The target is a putative pterin-4-alpha-carbinolamine dehydratase from Actinomycetes, and the sequence used may be just one domain of the protein. The site lies near its N-terminus, where a helix runs through a short loop into a beta strand. The binder is a 125-residue nanobody, numbered sequentially along its chain rather than by an antibody scheme. All structures and binding outcomes here are computer predictions, not measurements.

Target sequence: MPELLSQDTIENRLAELEDWHYRDSAVHKTWKLKGFLTAMSFANAIAHLANEADHHPDLSVHDYNRLTVRITTHSAGGVTENDLTMAERIERLRHGG

Starting nanobody: QVQLQESGGGLVQAGGSLRLSCAASGRTDIILSMGWFRQAPGKEREFVAAIYWSSGIAKYVDSVKGRFTISRDNSKNTVYLEMNSLKPEDTAVYYCGASKELTISPSSIDFFDYWGQGTQVTVSS

The predicted pose of the binder on its target:
């Protein structure tokens, strides 16, 4: 069972990411993208990553061109290493890396 | 049930310095982040700097890096903004904010729950 991260660990990890926040026992970020299809394409790329990692964030395409990603470990009731690793992988995906 | 009281604003010549303070009172045990935002006439309120209350890790908007420093004194429930090398474009009403969440990024404004009344900073050329 993955273990919950301490607040200090979450603070340090979020500080290394751009525009990621912690709220309601989850980490999240919203991107404003070029348009609806771009947002849907990014969401789809994240979906493939999630299946590969067997760890599935909540995804919301909203307000035409916005994508919100929310990541938590439901079985642990909060944020674990898997969640922060997923956030980092999503950032690498966005940057082509 | 958090009240924020800013102080330290004023008129200063370009190149000068000011120190802003923001004292928190009430249910301060729920605060996880504090920060400074500013609003120039005719513009939207924008992020300046924010700090995690516990660790003291801070982030800044690029335009103030190297000139402004945010800090906190946990014993006084107070956050500070040291502003050096002030420029006319720094002229704005500066607002102190507090959040129940861990948020110190430029998009943080939507996650701040409590706000002060603002203090005017005017930088003359």
């Amino acid at each position: 069972m993955p273990e919950l991260l301490s607040q200090d660990t979450i603070e340090n990890r979020l500080a290394e990411l751009e525009d990621w926040h912690y709220r309601d026992s989850a980490v999240h970020k919203t991107w404003k993208l070029k348009g609806f299809l771009t947002a849907m394409s990014f969401a789809n790329a994240i979906a493939h990553l999630a299946n590969e990692a067997d760890h599935h964030p909540d995804l919301s395409v909203h307000d035409y061109n916005r994508l919100t990603v929310r990541i938590t470990t439901h079985s642990a009731g909060g944020v674990t290493e898997n969640d922060l690793t997923m956030a980092e992988r999503i950032e690498r995906l966005r940057h082509g890396g | 049930q958090v009240q924020l009281q800013e102080s330290g604003g004023g008129l200063v010549q370009a190149g000068g310095s000011l120190r802003l303070s923001c004292a928190a009172s009430g249910r301060t045990d729920i605060i996880l982040s504090m920060g400074w935002f500013r609003q120039a006439p005719g513009k939207e309120r924008e992020f300046v700097a924010a700090i995690y209350w516990s660790s003291g890790i801070a982030k800044y908007v690029d335009s103030v890096k190297g000139r402004f420093t945010i800090s906190r004194d946990n014993s006084k429930n107070t956050v500070y903004l040291e502003m050096n090398s002030l420029k006319p474009e720094d002229t704005a009403v500066y607002y102190c904010g507090a959040s129940k969440e861990l948020t110190i990024s430029p998009s943080s404004i939507d996650f701040f729950d409590y706000w002060g009344q603002g203090t005017q900073v005017t930088v003359s050329s």

The target's helix presents Gln7, Asp8, Ile10, Glu11, Asn12, Leu14 and Ala15. Leu17 and Asp19 lie in the loop, and His21, Tyr22, Arg23 and His28 are on strands. The nanobody's CDR2 meets the helix, while its CDR3 reaches from the helix along the strand to the loop. The starting nanobody is the current lead until a design betters it.

## Design 1: L102I

With L102I in CDR3, the modelled interface deteriorates sharply. The nanobody's Leu102 packs against the target's Gln7, Ile10, Glu11 and Tyr22, and its main chain hydrogen bonds to that of Tyr22. With isoleucine, no reliable binding pose emerges. Moving the side-chain branch closer to the backbone may disturb this loop in its present context, but the contacts do not explain so large an effect.

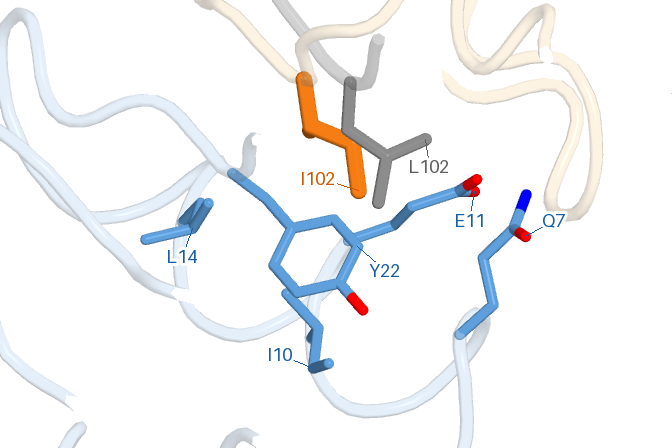
L102I beside target Gln7, Ile10, Glu11, Leu14 and Tyr22, with the old side chain gray, the new one orange and target residues blue. The close-ups each come from a single predicted structure, whose polar contacts are dashed; the text follows the consensus of the predictions, so the two can differ.

## Design 2: L32A/Y52K/S108I

L32A/Y52K/S108I is expected to reduce affinity greatly. In the lead, Tyr52 of CDR2 lies against the target's Glu11, while Leu32 of CDR1 and Ser108 of CDR3 only graze target Gln7 and His21, respectively. Lysine might seem a natural partner for glutamate, but it gives up the ring's broad packing surface. The variant cannot be placed with confidence, and any of the substitutions could be responsible.

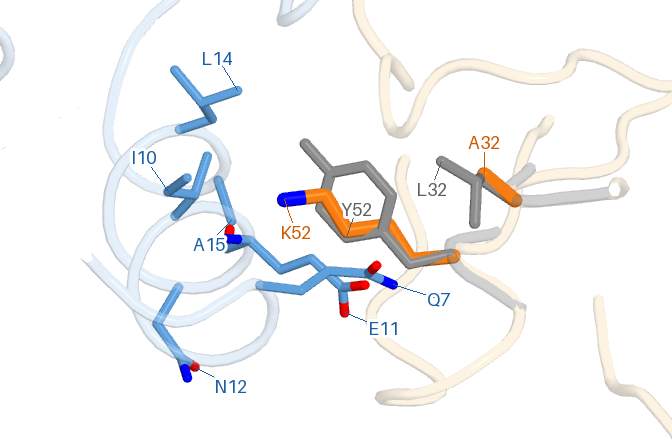
Y52K and L32A, laid onto the earlier pose, near target Gln7, Glu11 and Ala15.

## Design 3: T103V/S105A/F111L

The modelled interface deteriorates severely with T103V/S105A/F111L, all in CDR3. Thr103 hydrogen bonds to the target's His21, Ser105 to the backbone of target Asp19, and Phe111 rests on target His21, Arg23 and His28. Valine and alanine remove hydroxyls, and leucine removes the aromatic face. The pose becomes uncertain, and these losses cannot be weighed separately.

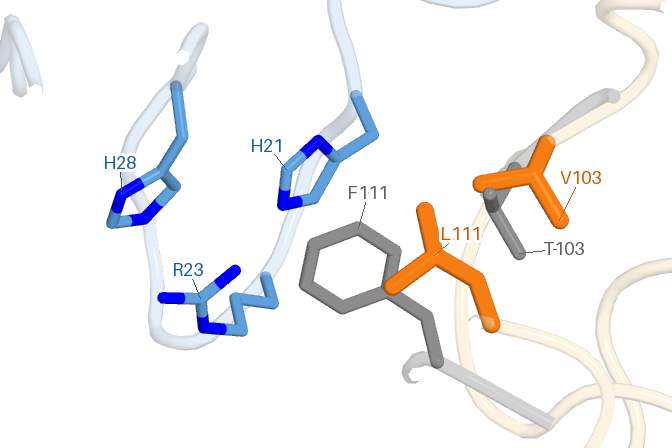
F111L and T103V with target His21, Arg23 and His28.

## Design 4: S33T

S33T in CDR1 is expected to reduce affinity. Ser33 makes no consistent contact with the target, yet the threonine variant has no well-defined pose. The extra methyl group may crowd neighbouring nanobody residues, though the interface contacts offer no explanation.

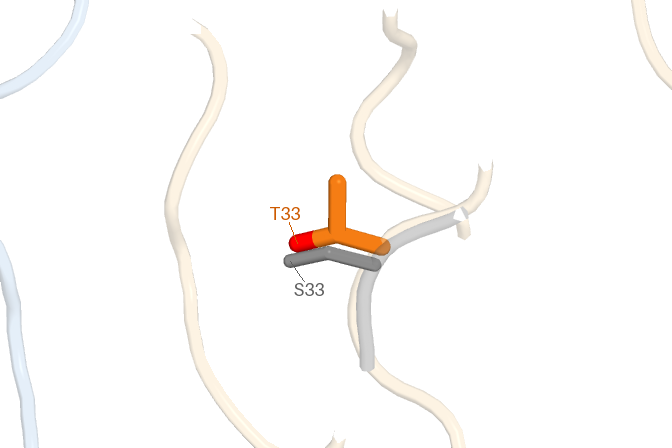
S33T, with no target residue close enough to be drawn.

## Design 5: P106F

P106F makes the modelled interface deteriorate markedly. Pro106 of CDR3 only brushes the target's Asp19, but it sits between the nanobody's Ser105 and Ser107, both hydrogen bonded to that residue. Phenylalanine adds bulk and removes proline's backbone restraint, and the binding mode is no longer clear. The proline probably matters more for loop shape than for direct contact.

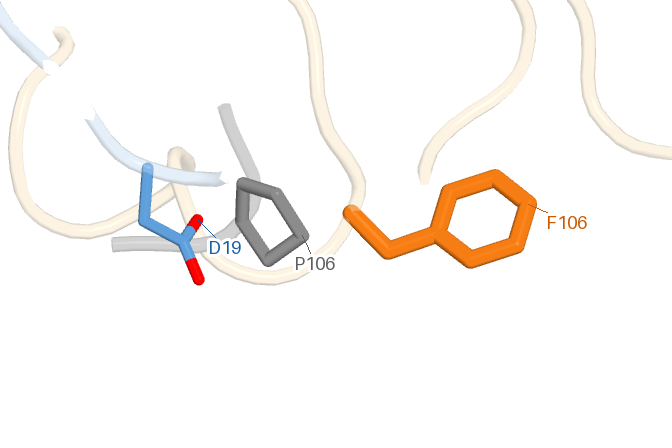
P106F next to target Asp19.

## Design 6: S54N/S105R/F111D

A large reduction in affinity is predicted for S54N/S105R/F111D. Ser54 of CDR2 sits at the fringe of the target's Gln7, Asp8 and Glu11. In CDR3, arginine replaces the small serine at target Asp19, and aspartate replaces the ring beside target Arg23. Both new charges look complementary, but no dependable pose supports either pairing. Crowding at 105 and lost packing at 111 are plausible causes.

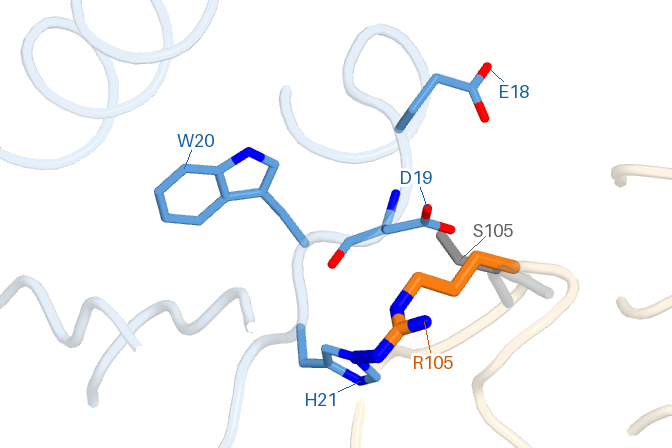
S105R near target Glu18, Asp19, Trp20 and His21.

## Design 7: L32I

On introducing L32I, the modelled interface deteriorates substantially. Leu32 of CDR1 makes only glancing contact with the target's Gln7, and the isoleucine variant has no convincing placement. So slight a contact cannot account for the result, which may instead reflect how CDR1 supports the other loops.

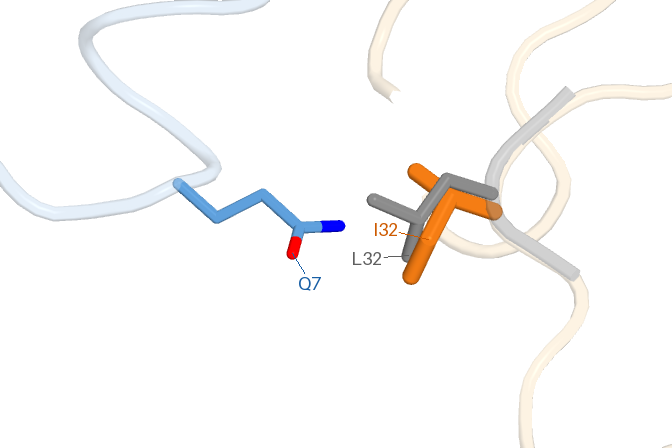
L32I near target Gln7.

## Design 8: Y52R/S105D/F111Y

Y52R/S105D/F111Y is expected to reduce affinity by a wide margin. Arginine replaces the tyrosine lying on target Glu11, aspartate brings negative charge close to target Asp19, and the ring against target His21 gains a hydroxyl. The pose is unresolved. Repulsion at position 105 is a reasonable suspicion, but it cannot be separated from the other changes.

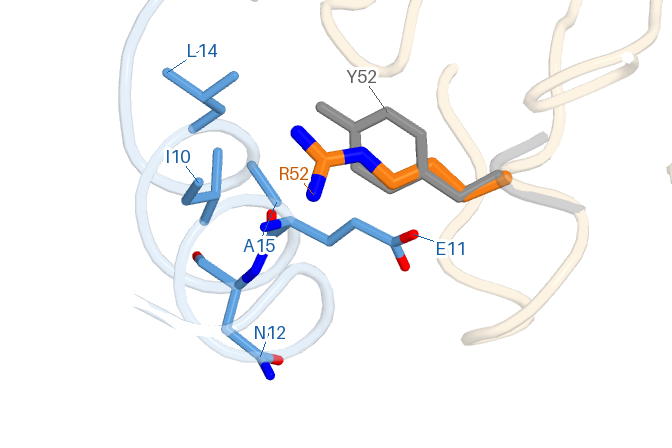
Y52R, laid onto the earlier pose, beside target Glu11, Leu14 and Ala15.

## Design 9: Y52Q

With Y52Q alone, the modelled interface deteriorates steeply. Glutamine could in principle hydrogen bond to the target's Glu11, but the variant yields no trustworthy pose. This design isolates position 52, and suggests that the tyrosine's broad, rigid ring provides support against the helix that a flexible polar chain cannot.

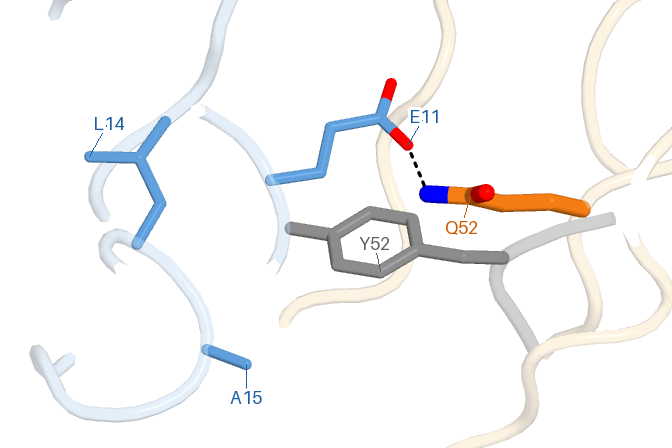
Y52Q with target Glu11, Leu14 and Ala15.

## Design 10: T103L/P106Y/F111D

T103L/P106Y/F111D is predicted to reduce affinity considerably. Leucine cannot make Thr103's hydrogen bond to the target's His21, tyrosine removes the proline near target Asp19, and aspartate lacks Phe111's packing surface. With much of CDR3's binding face altered at once, the complex is poorly defined and no single cause stands out.

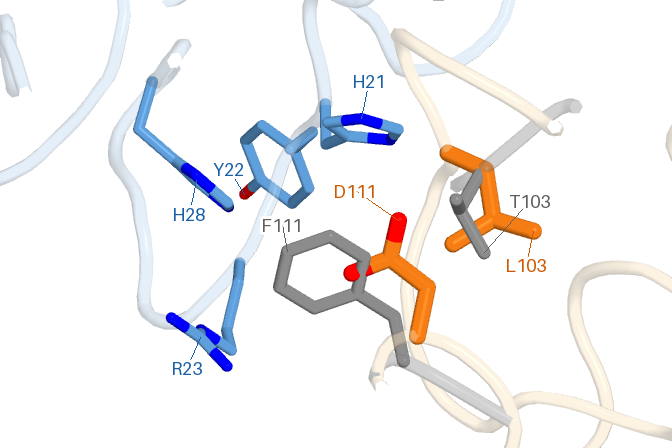
F111D and T103L, laid onto the earlier pose, with target His21, Tyr22, Arg23 and His28.

## Design 11: Y52H/P106K/F111T

For Y52H/P106K/F111T, the modelled interface deteriorates badly. Histidine offers a smaller ring to target Glu11, lysine replaces the proline near target Asp19, and threonine has little reach toward the target's His21, Arg23 and His28. No credible pose results. Positions 52 and 106 have each proved sensitive alone, so several changes may contribute.

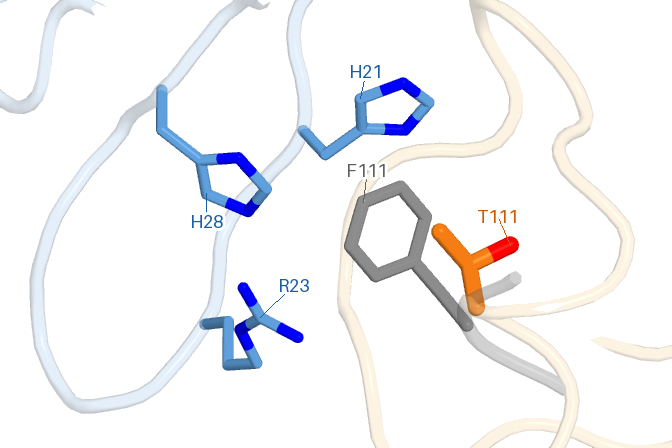
F111T, laid onto the earlier pose, near target His21, Arg23 and His28.

## Design 12: S54R

S54R is expected to enhance affinity. Where Ser54 of CDR2 only skims the target's Gln7, Asp8 and Glu11, arginine forms a salt bridge with Asp8. A long, positive side chain suits this acidic face of the helix, and it apparently adds an interaction at a position that had little to lose. This design becomes the current lead, and S54R is carried forward.

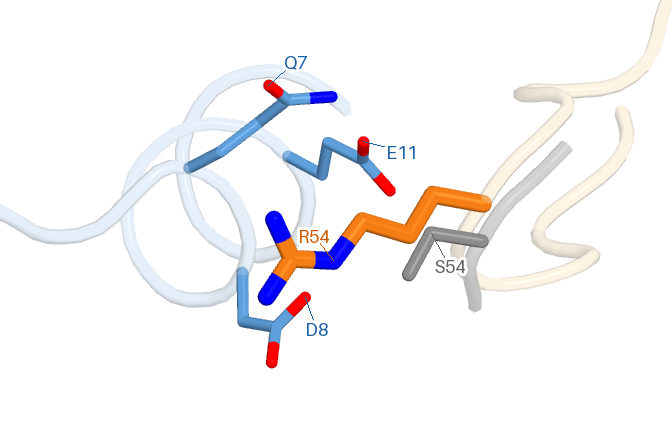
S54R beside target Gln7, Asp8 and Glu11.

## Design 13: L102I/T103V/F111L

Against the new lead, L102I/T103V/F111L is expected to reduce affinity heavily. In that lead, Leu102 packs against target Glu11 and Tyr22, Thr103 hydrogen bonds to target His21, and Phe111 contacts target His21 and His28. The variant's position on the target is uncertain. Valine keeps threonine's shape without its hydroxyl, so losing that bond could contribute, as could either of the other changes.

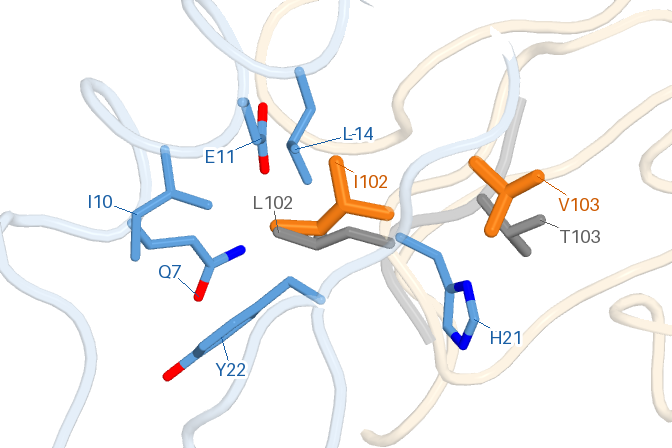
L102I and T103V with target Gln7, Ile10, Glu11, Leu14, His21 and Tyr22.

## Design 14: Y52H/K100T/L102D

The modelled interface deteriorates greatly with Y52H/K100T/L102D. Lys100 of CDR3 has no stable target contact, but the nanobody's Tyr52 and Leu102 both lie against the target's Glu11. Aspartate at 102 would put a negative charge beside that glutamate and remove nonpolar packing against target Tyr22. This looks unfavorable, though with no firm pose and several substitutions it remains an inference.

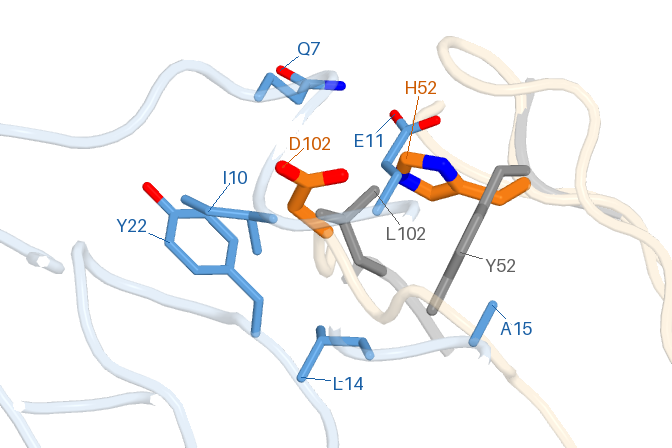
L102D and Y52H, laid onto the earlier pose, near target Ile10, Glu11, Leu14 and Tyr22.

## Design 15: E101N/L102I/F111L

E101N/L102I/F111L is expected to reduce affinity. The lead's Glu101 forms a salt bridge with the target's Arg23 and a hydrogen bond to its His28, whereas asparagine only packs against Arg23. Ile102 keeps the backbone pairing with target Tyr22 and the packing on Glu11 and Tyr22, and also reaches Gln7 and Ile10. Leu111 retains target His21 but loses His28.

Nearby, the nanobody's Ser105 gains a hydrogen bond to target His21, while Ser107 loses its backbone bond to target Asp19. Isoleucine can evidently be accommodated at 102, but the combination comes out behind.

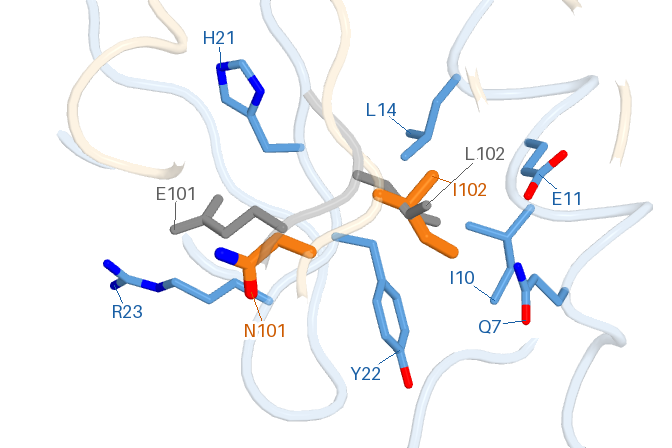
L102I and E101N with target Gln7, Ile10, Glu11, His21, Tyr22 and Arg23.

## Design 16: S55T/L102I/F111L

With S55T/L102I/F111L, the modelled interface deteriorates. Thr55 of CDR2 preserves serine's hydrogen bonds to the target's Glu11 and adds packing against Asp8 and Glu11. Ile102 extends its contacts to target Gln7, Ile10 and Leu14, while Leu111 again loses target His28.

Elsewhere in CDR2, Tyr52 gains contact with target Ala15, and Arg54 gains packing and a backbone hydrogen bond with target Glu11. However, the nanobody's Lys59 loses its packing on target Ala15 and its hydrogen bonds to the backbone of Ala15 and Leu17. Those losses, or the missing ring at 111, may outweigh the new packing.

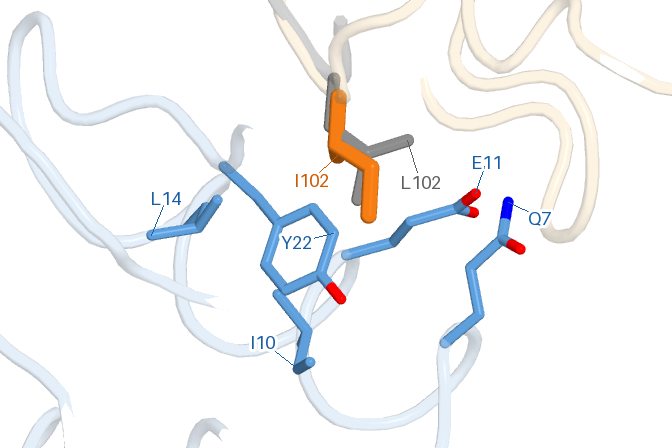
L102I among target Gln7, Ile10, Glu11, Leu14 and Tyr22.

## Design 17: E101A/L102I/S105G

E101A/L102I/S105G is expected to enhance affinity substantially. Ala101 still touches the target's Arg23 but gives up glutamate's salt bridge and its hydrogen bond to His28. Ile102 adds packing against target Gln7 and Ile10 and retains the backbone pairing with Tyr22. Gly105 loses serine's hydrogen bond and only grazes target Asp19. The unchanged Phe111 loses contact with target His28 but gains a backbone hydrogen bond to Arg23.

The contacts alone do not explain the size of the gain. Smaller residues at 101 and 105 may let CDR3 settle more comfortably along the strand, but no substitution can be credited individually, and L102I alone was strongly unfavorable in the starting nanobody. All three are kept in the new lead.

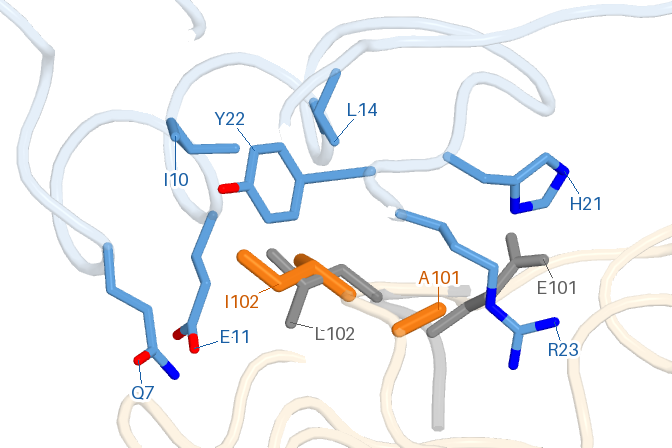
L102I and E101A with target Gln7, Ile10, Glu11, His21, Tyr22 and Arg23.

## What the target favors

The best design overall is S54R/E101A/L102I/S105G, which has a confidently modelled interface and is predicted to bind far better than the starting nanobody.

Final sequence: QVQLQESGGGLVQAGGSLRLSCAASGRTDIILSMGWFRQAPGKEREFVAAIYWRSGIAKYVDSVKGRFTISRDNSKNTVYLEMNSLKPEDTAVYYCGASKAITIGPSSIDFFDYWGQGTQVTVSS

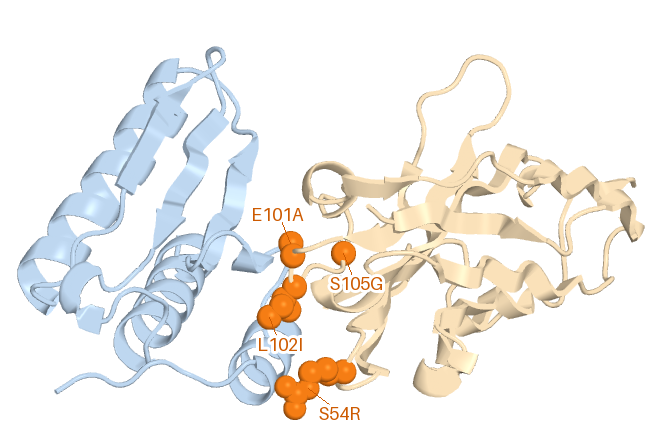
The final complex, with the target pale blue, the nanobody pale orange and the side chains that differ from the start as orange spheres.

At the target's helix, the predictions favor a CDR2 with tyrosine at 52 against Glu11, arginine at 54 paired with Asp8, and serine at 55 hydrogen bonding to Glu11. Ile57 covers target Asn12 and Ala15, and Lys59 binds the target backbone at Ala15 and Leu17, although neither nanobody position was varied.

Along the strand, they favor a branched hydrophobic residue at CDR3 position 102, lying between the target's helix and Tyr22 with its backbone paired to the strand. Isoleucine serves in the best design, in company with small residues at 101 and 105. The nanobody's Thr103 and Ser107 supply hydroxyls for target His21, with Ser107 also holding Asp19. Phe111 packs against target His21 and Arg23, and the nanobody's Asp113 provides a salt bridge to Arg23 without any need for an acid at 101.

The predictions argue against replacing Tyr52 or Pro106, and against even the conservative L32I and S33T in CDR1. Every design that changes Thr103 or Phe111, or puts a charge at 102 or 105, also fares worse, though always with other substitutions present. Added charge is best supported at the edge of the interface, where it can reach a partner without displacing existing packing.